The target is a type II toxin-antitoxin system RelE/ParE family toxin from Verrucomicrobiota.

Target sequence: MSRTLLYHSAIQREIRGILNYYEDISEQLADDFWDELTSAFDYARRFPFLHHFDPSGRRRCNLKRFPYHFLFLVTDLEIKVTVVRHNSRNPDYGALRR

Starting antibody Fv, numbered sequentially along each chain: VH: EVQLQQSGAELVKPGASVKLSCTASGFPISLRPMHWVKQRPEQGLEWIGRIHTYKGETKYDPKFQGKATITADTSSNTAYLQLSSLTSEDTAVYYCARLGRIGYWGQGTTLTVSS VL: DIVLTQSQKFMSTSVGDRVSVTCKASQNVGNLLAWYQQKPGQSPKALIYSASNRHSGVPDRFTGSGSGTDFTLTISNVQSEDLAEYFCQQNYSSLYTFGGGTKLEIK

Structure prediction before any mutation:
């Protein structure tokens, strides 16, 4: 039984901002970021417990090629992505979202 | 589960217009461009154009200027390809696609233009 | 338009063979070239992006090489399921183009 992948309402705005940055450089970089992020979302949905905890107590997935990570919550039925942020962003940013 | 679901086969007469649809699930179409591709037997794949709904931009191969119109409705997460003044040259399978690293393709819509 | 030429429209091979599909661009596209596989009756599937990177789930026997104007898709140890048409595609220009395709058949 696979869990449903959900997103906090802020995720689309956060992803859009990052895509704006990479699109200004090249369409290829934007595609690469999008593809890695969405693959990482799916991996977190399939294998949530293989992901380490952020200091906030949320599970964390670091992207490999790009300096971004996301935090997520896991329940029996759901994975919810609560923030997508730069690795250097204030670690309190978005950390308490539900 | 990213999927691109296209509208069903169309049989139309020369001179008419047709509007094909492509509905995405699993992600908003506003995040990356949606592309349309034409395939005729023995002529391979032809890029028609793409729409970037966030930037409000549409781009077409010059061969399809005036023939094709790409639009989108972000509230229904659907992209459209309209083809006008149909001739037998427009008989083809039409795909919507996300072209890039992952390359998701719809199942294709067969358009037949016949008198 | 950037023209992509796949000079071999048809190629015939046997299981276990090694084949190379070529694609030549009319101008330098760096490494911004992809390869797609289309089996009969199916939609195209991505094989290679950025000239040499295999898409997830693509067998190791598929390798892409080249840069600039000359690109090659190599299939080592050809399998019966590799019967397909192969297309190159460039995304260097905002006007994307495809190669004419190469149909691979097994004798």
């Amino acid at each position: 039984m696979s869990r449903t992948l959900l997103y906090h309402s802020a995720i689309q705005r956060e992803i859009r901002g990052i895509l704006n940055y990479y699109e200004d450089i090249s369409e290829q970089l934007a595609d690469d970021f999008w593809d890695e992020l969405t693959s990482a979302f799916d991996y977190a949905r399939r294998f949530p417990f293989l992901h380490h905890f952020d200091p906030s107590g949320r599970r964390r997935c670091n992207l490999k090629r790009f300096p971004y990570h996301f935090l997520f919550l896991v329940t029996d039925l759901e994975i919810k992505v609560t923030v997508v942020r730069h690795n250097s962003r204030n670690p309190d940013y978005g950390a308490l979202r539900r | 589960e990213v999927q691109l679901q296209q509208s069903g086969a169309e049989l139309v007469k020369p001179g008419a217009s047709v509007k094909l649809s492509c509905t995405a699930s699993g992600f908003p179409i506003s995040l990356r461009p949606m592309h349309w591709v034409k395939q005729r037997p023995e002529q391979g794949l032809e890029w028609i154009g793409r729409i970037h709904t966030y930037k409000g931009e549409t781009k077409y191969d010059p061969k399809f200027q005036g023939k094709a119109t790409i639009t989108a409705d972000t509230s229904s997460n659907t992209a459209y390809l309209q083809l006008s003044s149909l001739t037998s040259e427009d008989t083809a399978v039409y795909y919507c696609a996300r072209l890039g690293r992952i390359g998701y393709w719809g199942q294709g819509t067969t358009l037949t233009v016949s008198s | 338009d950037i023209v992509l030429t796949q000079s071999q429209k048809f190629m015939s091979t046997s299981v276990g063979d090694r084949v190379s599909v070529t694609c030549k661009a009319s101008q330098n596209v760096g490494n911004l070239l992809a390869w797609y596989q289309q089996k009969p009756g199916q939609s195209p599937k991505a094989l290679i992006y950025s000239a040499s990177n295999r898409h997830s789930g693509v067998p190791d026997r598929f390798t892409g090489s080249g840069s600039g104007t000359d690109f090659t898709l190599t299939i080592s140890n050809v399998q019966s399921e590799d019967l397909a048409e192969y297309f190159c595609q460039q995304n260097y220009s905002s006007l994307y183009t495809f190669g004419g395709g190469t149909k691979l058949e097994i004798k």

All structures and binding effects described here are computed predictions, not experimental observations.

The first mutant, with glutamate in place of VH His52, is a poorer predicted binder than the starting design. The histidine, in CDR-H2, rests against target Glu23 and hydrogen-bonds to it, whereas glutamate finds no steady partner. VH Arg32 also loses its salt bridge to target Glu27. An acid is probably a poor substitute beside these carboxylates, and the starting design remains the template.

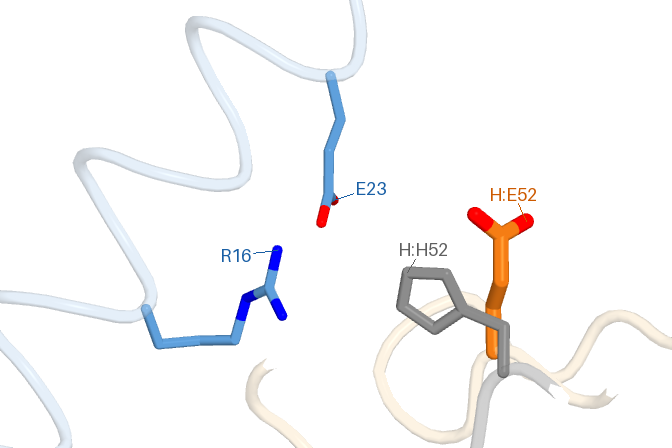
Glutamate in place of VH His52, near target Arg16 and Glu23, with the old side chain gray, the new one orange and target residues blue. The close-ups each come from a single predicted structure, whose polar contacts are dashed; the text counts only contacts that most of the models share.

Arginine in place of VH Tyr54 is predicted to impair binding. In the template, this CDR-H2 ring lies against target Arg16 and Asn20. The mutant cannot be placed reliably on the target, so repulsion between the arginines is only a conjecture. Tyrosine stays.

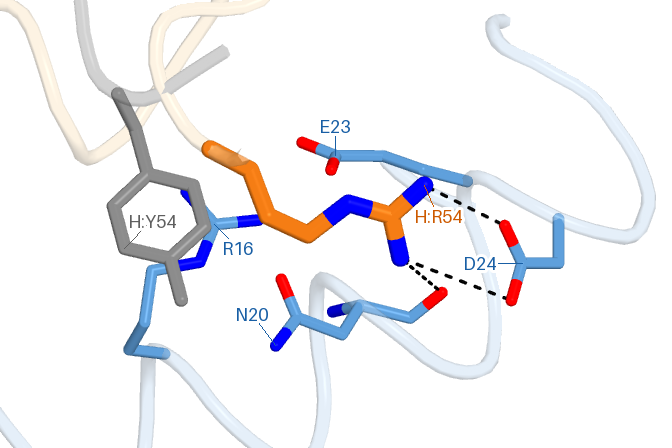
Arginine in place of VH Tyr54, with target Arg16, Asn20, Glu23 and Asp24.

With aspartate in place of VH Leu99, predicted affinity rises sharply. Leucine at this CDR-H3 position only grazes target Asp31, while aspartate hydrogen-bonds to target Trp34, whose indole NH is a natural donor for a carboxylate. VH Leu31 also gains contact with target Arg16. The directed polar contact plausibly helps seat the loop, and this mutant becomes the template.

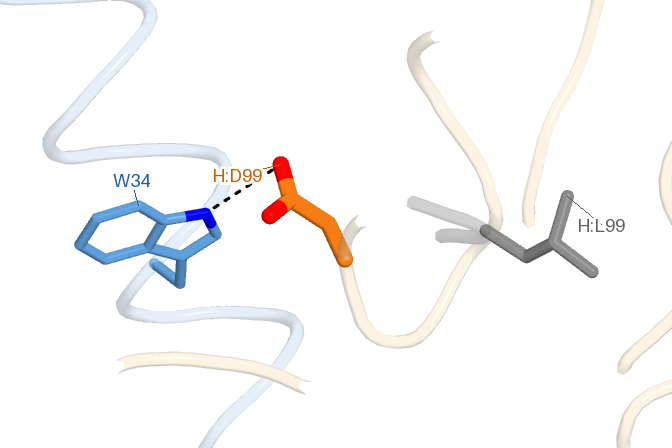
Aspartate in place of VH Leu99, with target Trp34 and the old binder superposed on the new pose.

The next mutant combines glutamate in place of VH His52 with histidine in place of VL Tyr49, and is a better predicted binder. In this template VH His52 only brushes target Glu23 and Glu27, so there is less to lose than before, although the glutamate sits near the like charge of Glu27. Both residues at VL framework position 49 make marginal contact with target Asp35. VH Leu31 gains target Gln12 but loses Leu19, and VH Ser30 and VH Arg32 give up polar contacts. These changes do not explain the gain, and neither substitution can be credited alone. Both are carried forward.

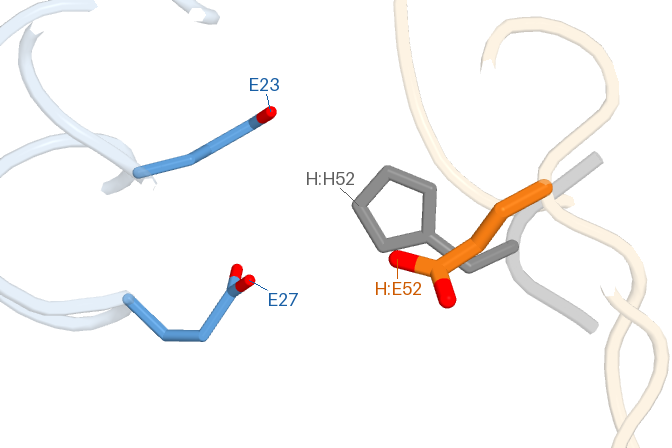
Glutamate in place of VH His52, with target Glu23 and Glu27.

Restoring leucine in place of VH Asp99 makes a much poorer predicted binder. The hydrogen bond and packing with target Trp34 disappear, leaving only a glancing contact with target Asp31. New contacts from VH Arg101 and VH Ile102 do not compensate, which supports the value of aspartate. The template is unchanged.

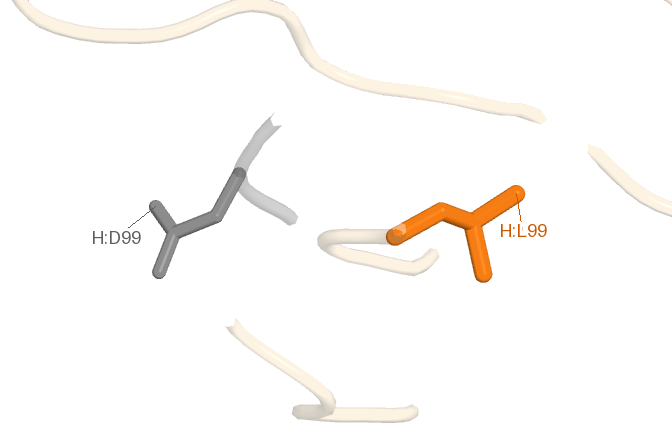
Leucine in place of VH Asp99, with the old binder superposed on the new pose and no target residue close enough to draw.

Serine in place of VH Asp99 is also expected to hurt. It scarcely reaches target Trp34, and VH Lys55 loses its salt bridge to target Glu27. Being small and polar appears insufficient, perhaps because serine lacks the reach and charge of a carboxylate. Aspartate is retained.

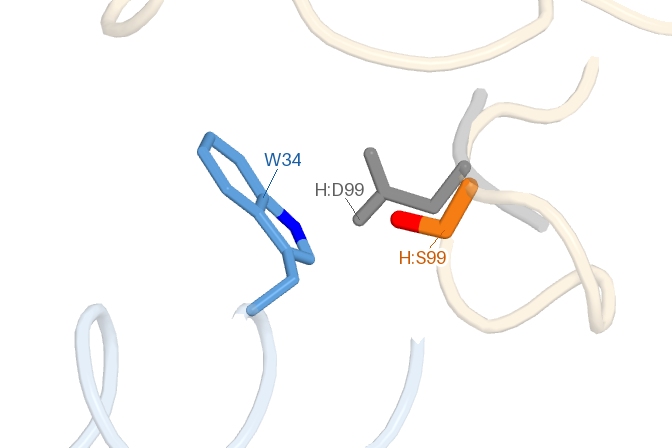
Serine in place of VH Asp99, with target Trp34.

Phenylalanine in place of VH Gly100 is predicted to improve binding. Glycine offers almost no contact, whereas the ring lies across target Glu23, Glu27 and Asp31, and the backbone hydrogen-bonds to Asp31. VH Arg50 takes over from VH Lys55 in pairing with target Glu27, while VH Arg32 loses its bridge to target Glu23. Covering more of the helix seems to outweigh both that loss and the new proximity of VH Asp99 to target Asp31. This mutant is the new template.

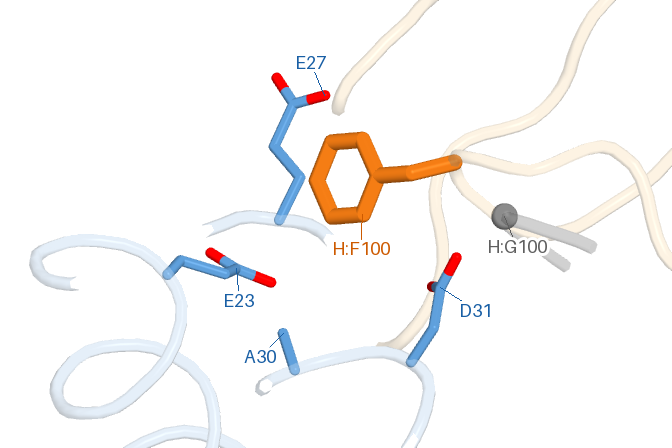
Phenylalanine in place of VH Gly100, with target Glu23, Glu27, Ala30 and Asp31.

With threonine in place of VH Pro28 and leucine in place of VH Arg32, the antibody is far less likely to bind, by the model. Both lie in CDR-H1. Threonine loses the proline's contact with target Gln12. Leucine touches target Leu19 and Trp34 but cannot reproduce the salt bridge to target Asp31, and the pose shifts. Either loss could be responsible, and neither substitution is kept.

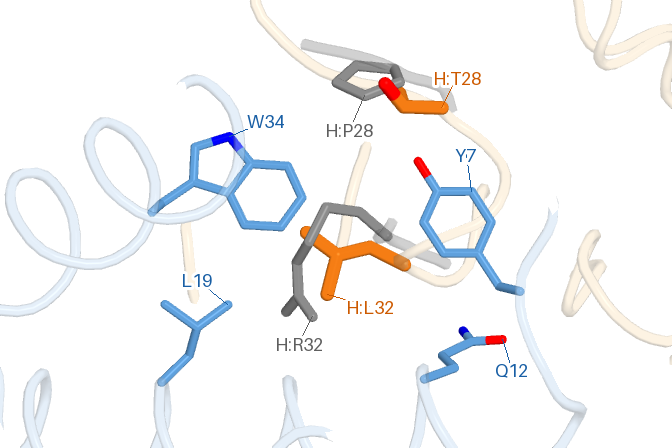
Threonine in place of VH Pro28 and leucine in place of VH Arg32, with target Tyr7, Gln12, Leu19 and Trp34 and the old binder superposed on the new pose.

Leucine in place of VL Tyr96 leaves predicted affinity essentially unchanged. The CDR-L3 tyrosine only skims target Glu27 and leucine makes no lasting contact, suggesting that little depends on this position. The template keeps tyrosine.

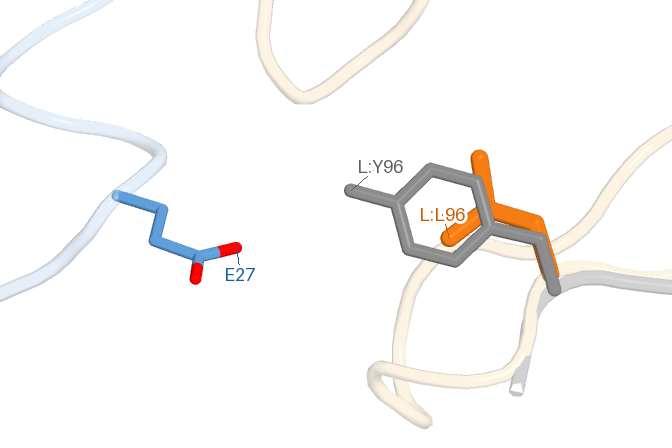
Leucine in place of VL Tyr96, with target Glu27.

Aspartate in place of VH Leu31, together with proline in place of VH Asp99, is predicted to impair binding severely. The leucine nestles among target Gln12, Ile15, Arg16 and Trp34, with a backbone hydrogen bond to Arg16; aspartate retains only Trp34. Proline removes a negative charge near target Asp31 and Asp35 but makes little contact. The pose moves, and VH Phe27, Pro28 and Ser30 lose their contacts. A carboxylate probably suits the leucine's partly hydrophobic site badly, though proline may share the blame. The template stands.

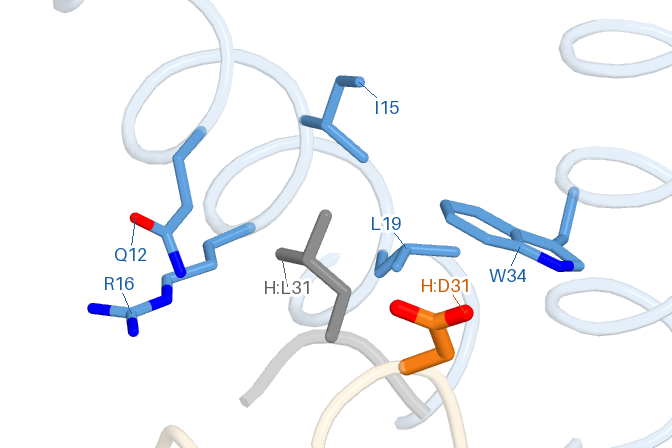
Aspartate in place of VH Leu31, with target Gln12, Ile15, Arg16, Leu19 and Trp34.

Predicted affinity falls steeply with isoleucine in place of VH Tyr54 and phenylalanine in place of VL Asn91. In the template the tyrosine rests on target Arg16 and Glu23, while the CDR-L3 asparagine is at the fringe of target Gln28. The mutant has no dependable modelled pose, so contacts cannot explain the decline or apportion it. Both substitutions are dropped.

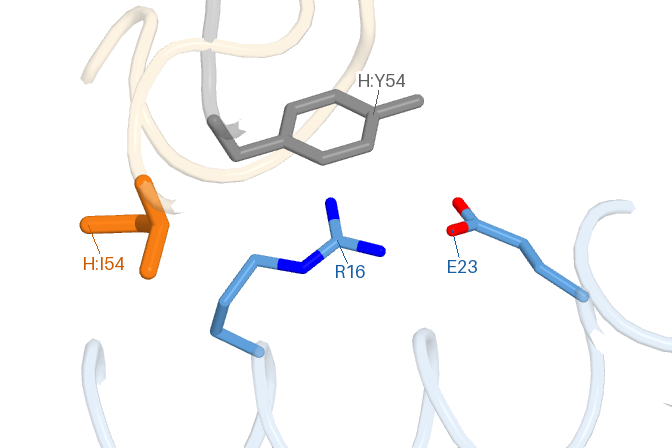
Isoleucine in place of VH Tyr54, with target Arg16 and Glu23.

Isoleucine in place of VH Phe100 gives a poorer predicted binder. It preserves contact with target Glu27 and Asp31, including the backbone hydrogen bond, but no longer reaches target Glu23. The shorter, branched side chain presumably covers too little of the helix, and phenylalanine stays.

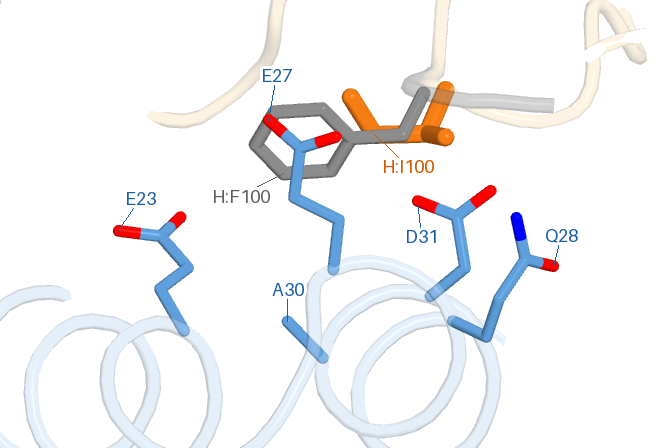
Isoleucine in place of VH Phe100, with target Glu23, Glu27, Gln28, Ala30 and Asp31.

Tyrosine in place of VH Phe100 is expected to make little difference. It keeps the ring's contacts and adds a hydrogen bond to target Glu23. That bond may merely repay the cost of stripping water from the polar groups. The template retains phenylalanine.

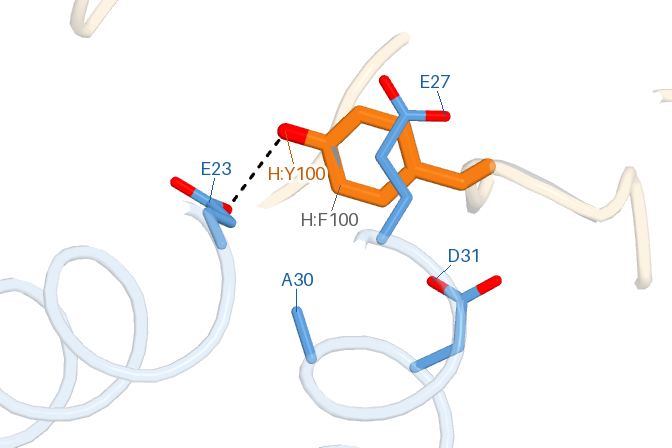
Tyrosine in place of VH Phe100, with target Glu23, Glu27, Ala30 and Asp31.

With arginine in place of VH Phe100, predicted affinity falls. Arginine forms salt bridges with target Glu27 and Asp31, but the contact with target Glu23 and the backbone hydrogen bond are lost, as is the bridge from VH Arg50 to target Glu27. A broad ring appears to serve this acidic patch better than a complementary charge, and the substitution is not adopted.

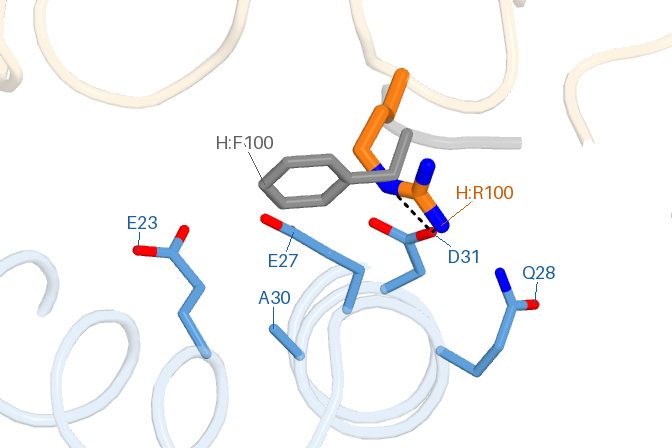
Arginine in place of VH Phe100, with target Glu23, Glu27, Gln28, Ala30 and Asp31.

Glutamine in place of VL Leu32 has no appreciable effect on predicted binding. The CDR-L1 leucine leans on target Gln28, which glutamine hardly meets, so this contact seems dispensable. The template is left as it is.

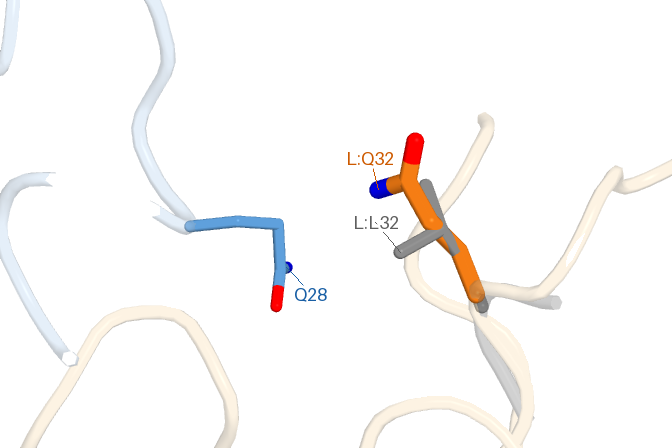
Glutamine in place of VL Leu32, with target Gln28.

The best design overall carries VH Glu52, VH Asp99, VH Phe100 and VL His49. It is a far better predicted binder than the starting antibody, with a confidently modelled interface.

Final sequence: VH: EVQLQQSGAELVKPGASVKLSCTASGFPISLRPMHWVKQRPEQGLEWIGRIETYKGETKYDPKFQGKATITADTSSNTAYLQLSSLTSEDTAVYYCARDFRIGYWGQGTTLTVSS VL: DIVLTQSQKFMSTSVGDRVSVTCKASQNVGNLLAWYQQKPGQSPKALIHSASNRHSGVPDRFTGSGSGTDFTLTISNVQSEDLAEYFCQQNYSSLYTFGGGTKLEIK

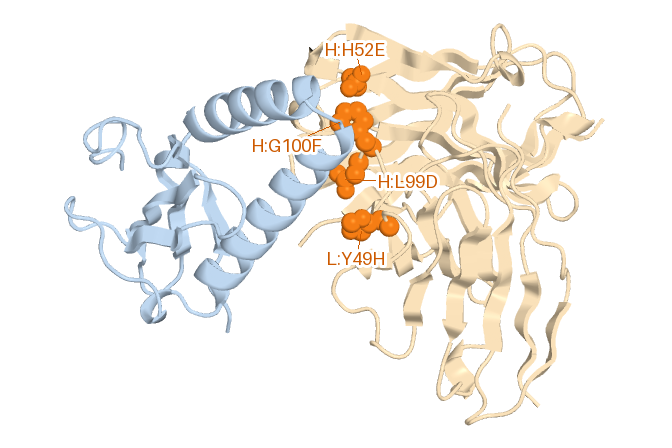
The final complex, with the target pale blue, the binder pale orange and side chains that differ from the start as orange spheres.

The predictions favor a binder that meets this helical surface mainly through VH. At the target's patch of Gln12, Ile15, Arg16 and Trp34, they favor the nonpolar VH Phe27, Pro28 and Leu31, with VH Tyr54 alongside, although the CDR-H1 evidence comes from contacts and paired substitutions. The acidic face is met by VH Arg50 at target Glu27, VH Arg32 at target Asp31, and VH Arg101 at target Asp32 and Asp35.

The clearest preferences lie in CDR-H3. VH position 100 favors phenylalanine or tyrosine spanning target Glu23 to Asp31, over glycine, isoleucine or arginine. VH position 99 favors aspartate over leucine or serine, though that comparison predates VH Phe100, and in the final model the aspartate lies near target acids without its bond to Trp34. VL positions 32 and 96 tolerate the substitutions tried. The predictions argue against replacing VH Tyr54, disrupting the CDR-H1 contacts, or choosing a side chain on charge complementarity alone.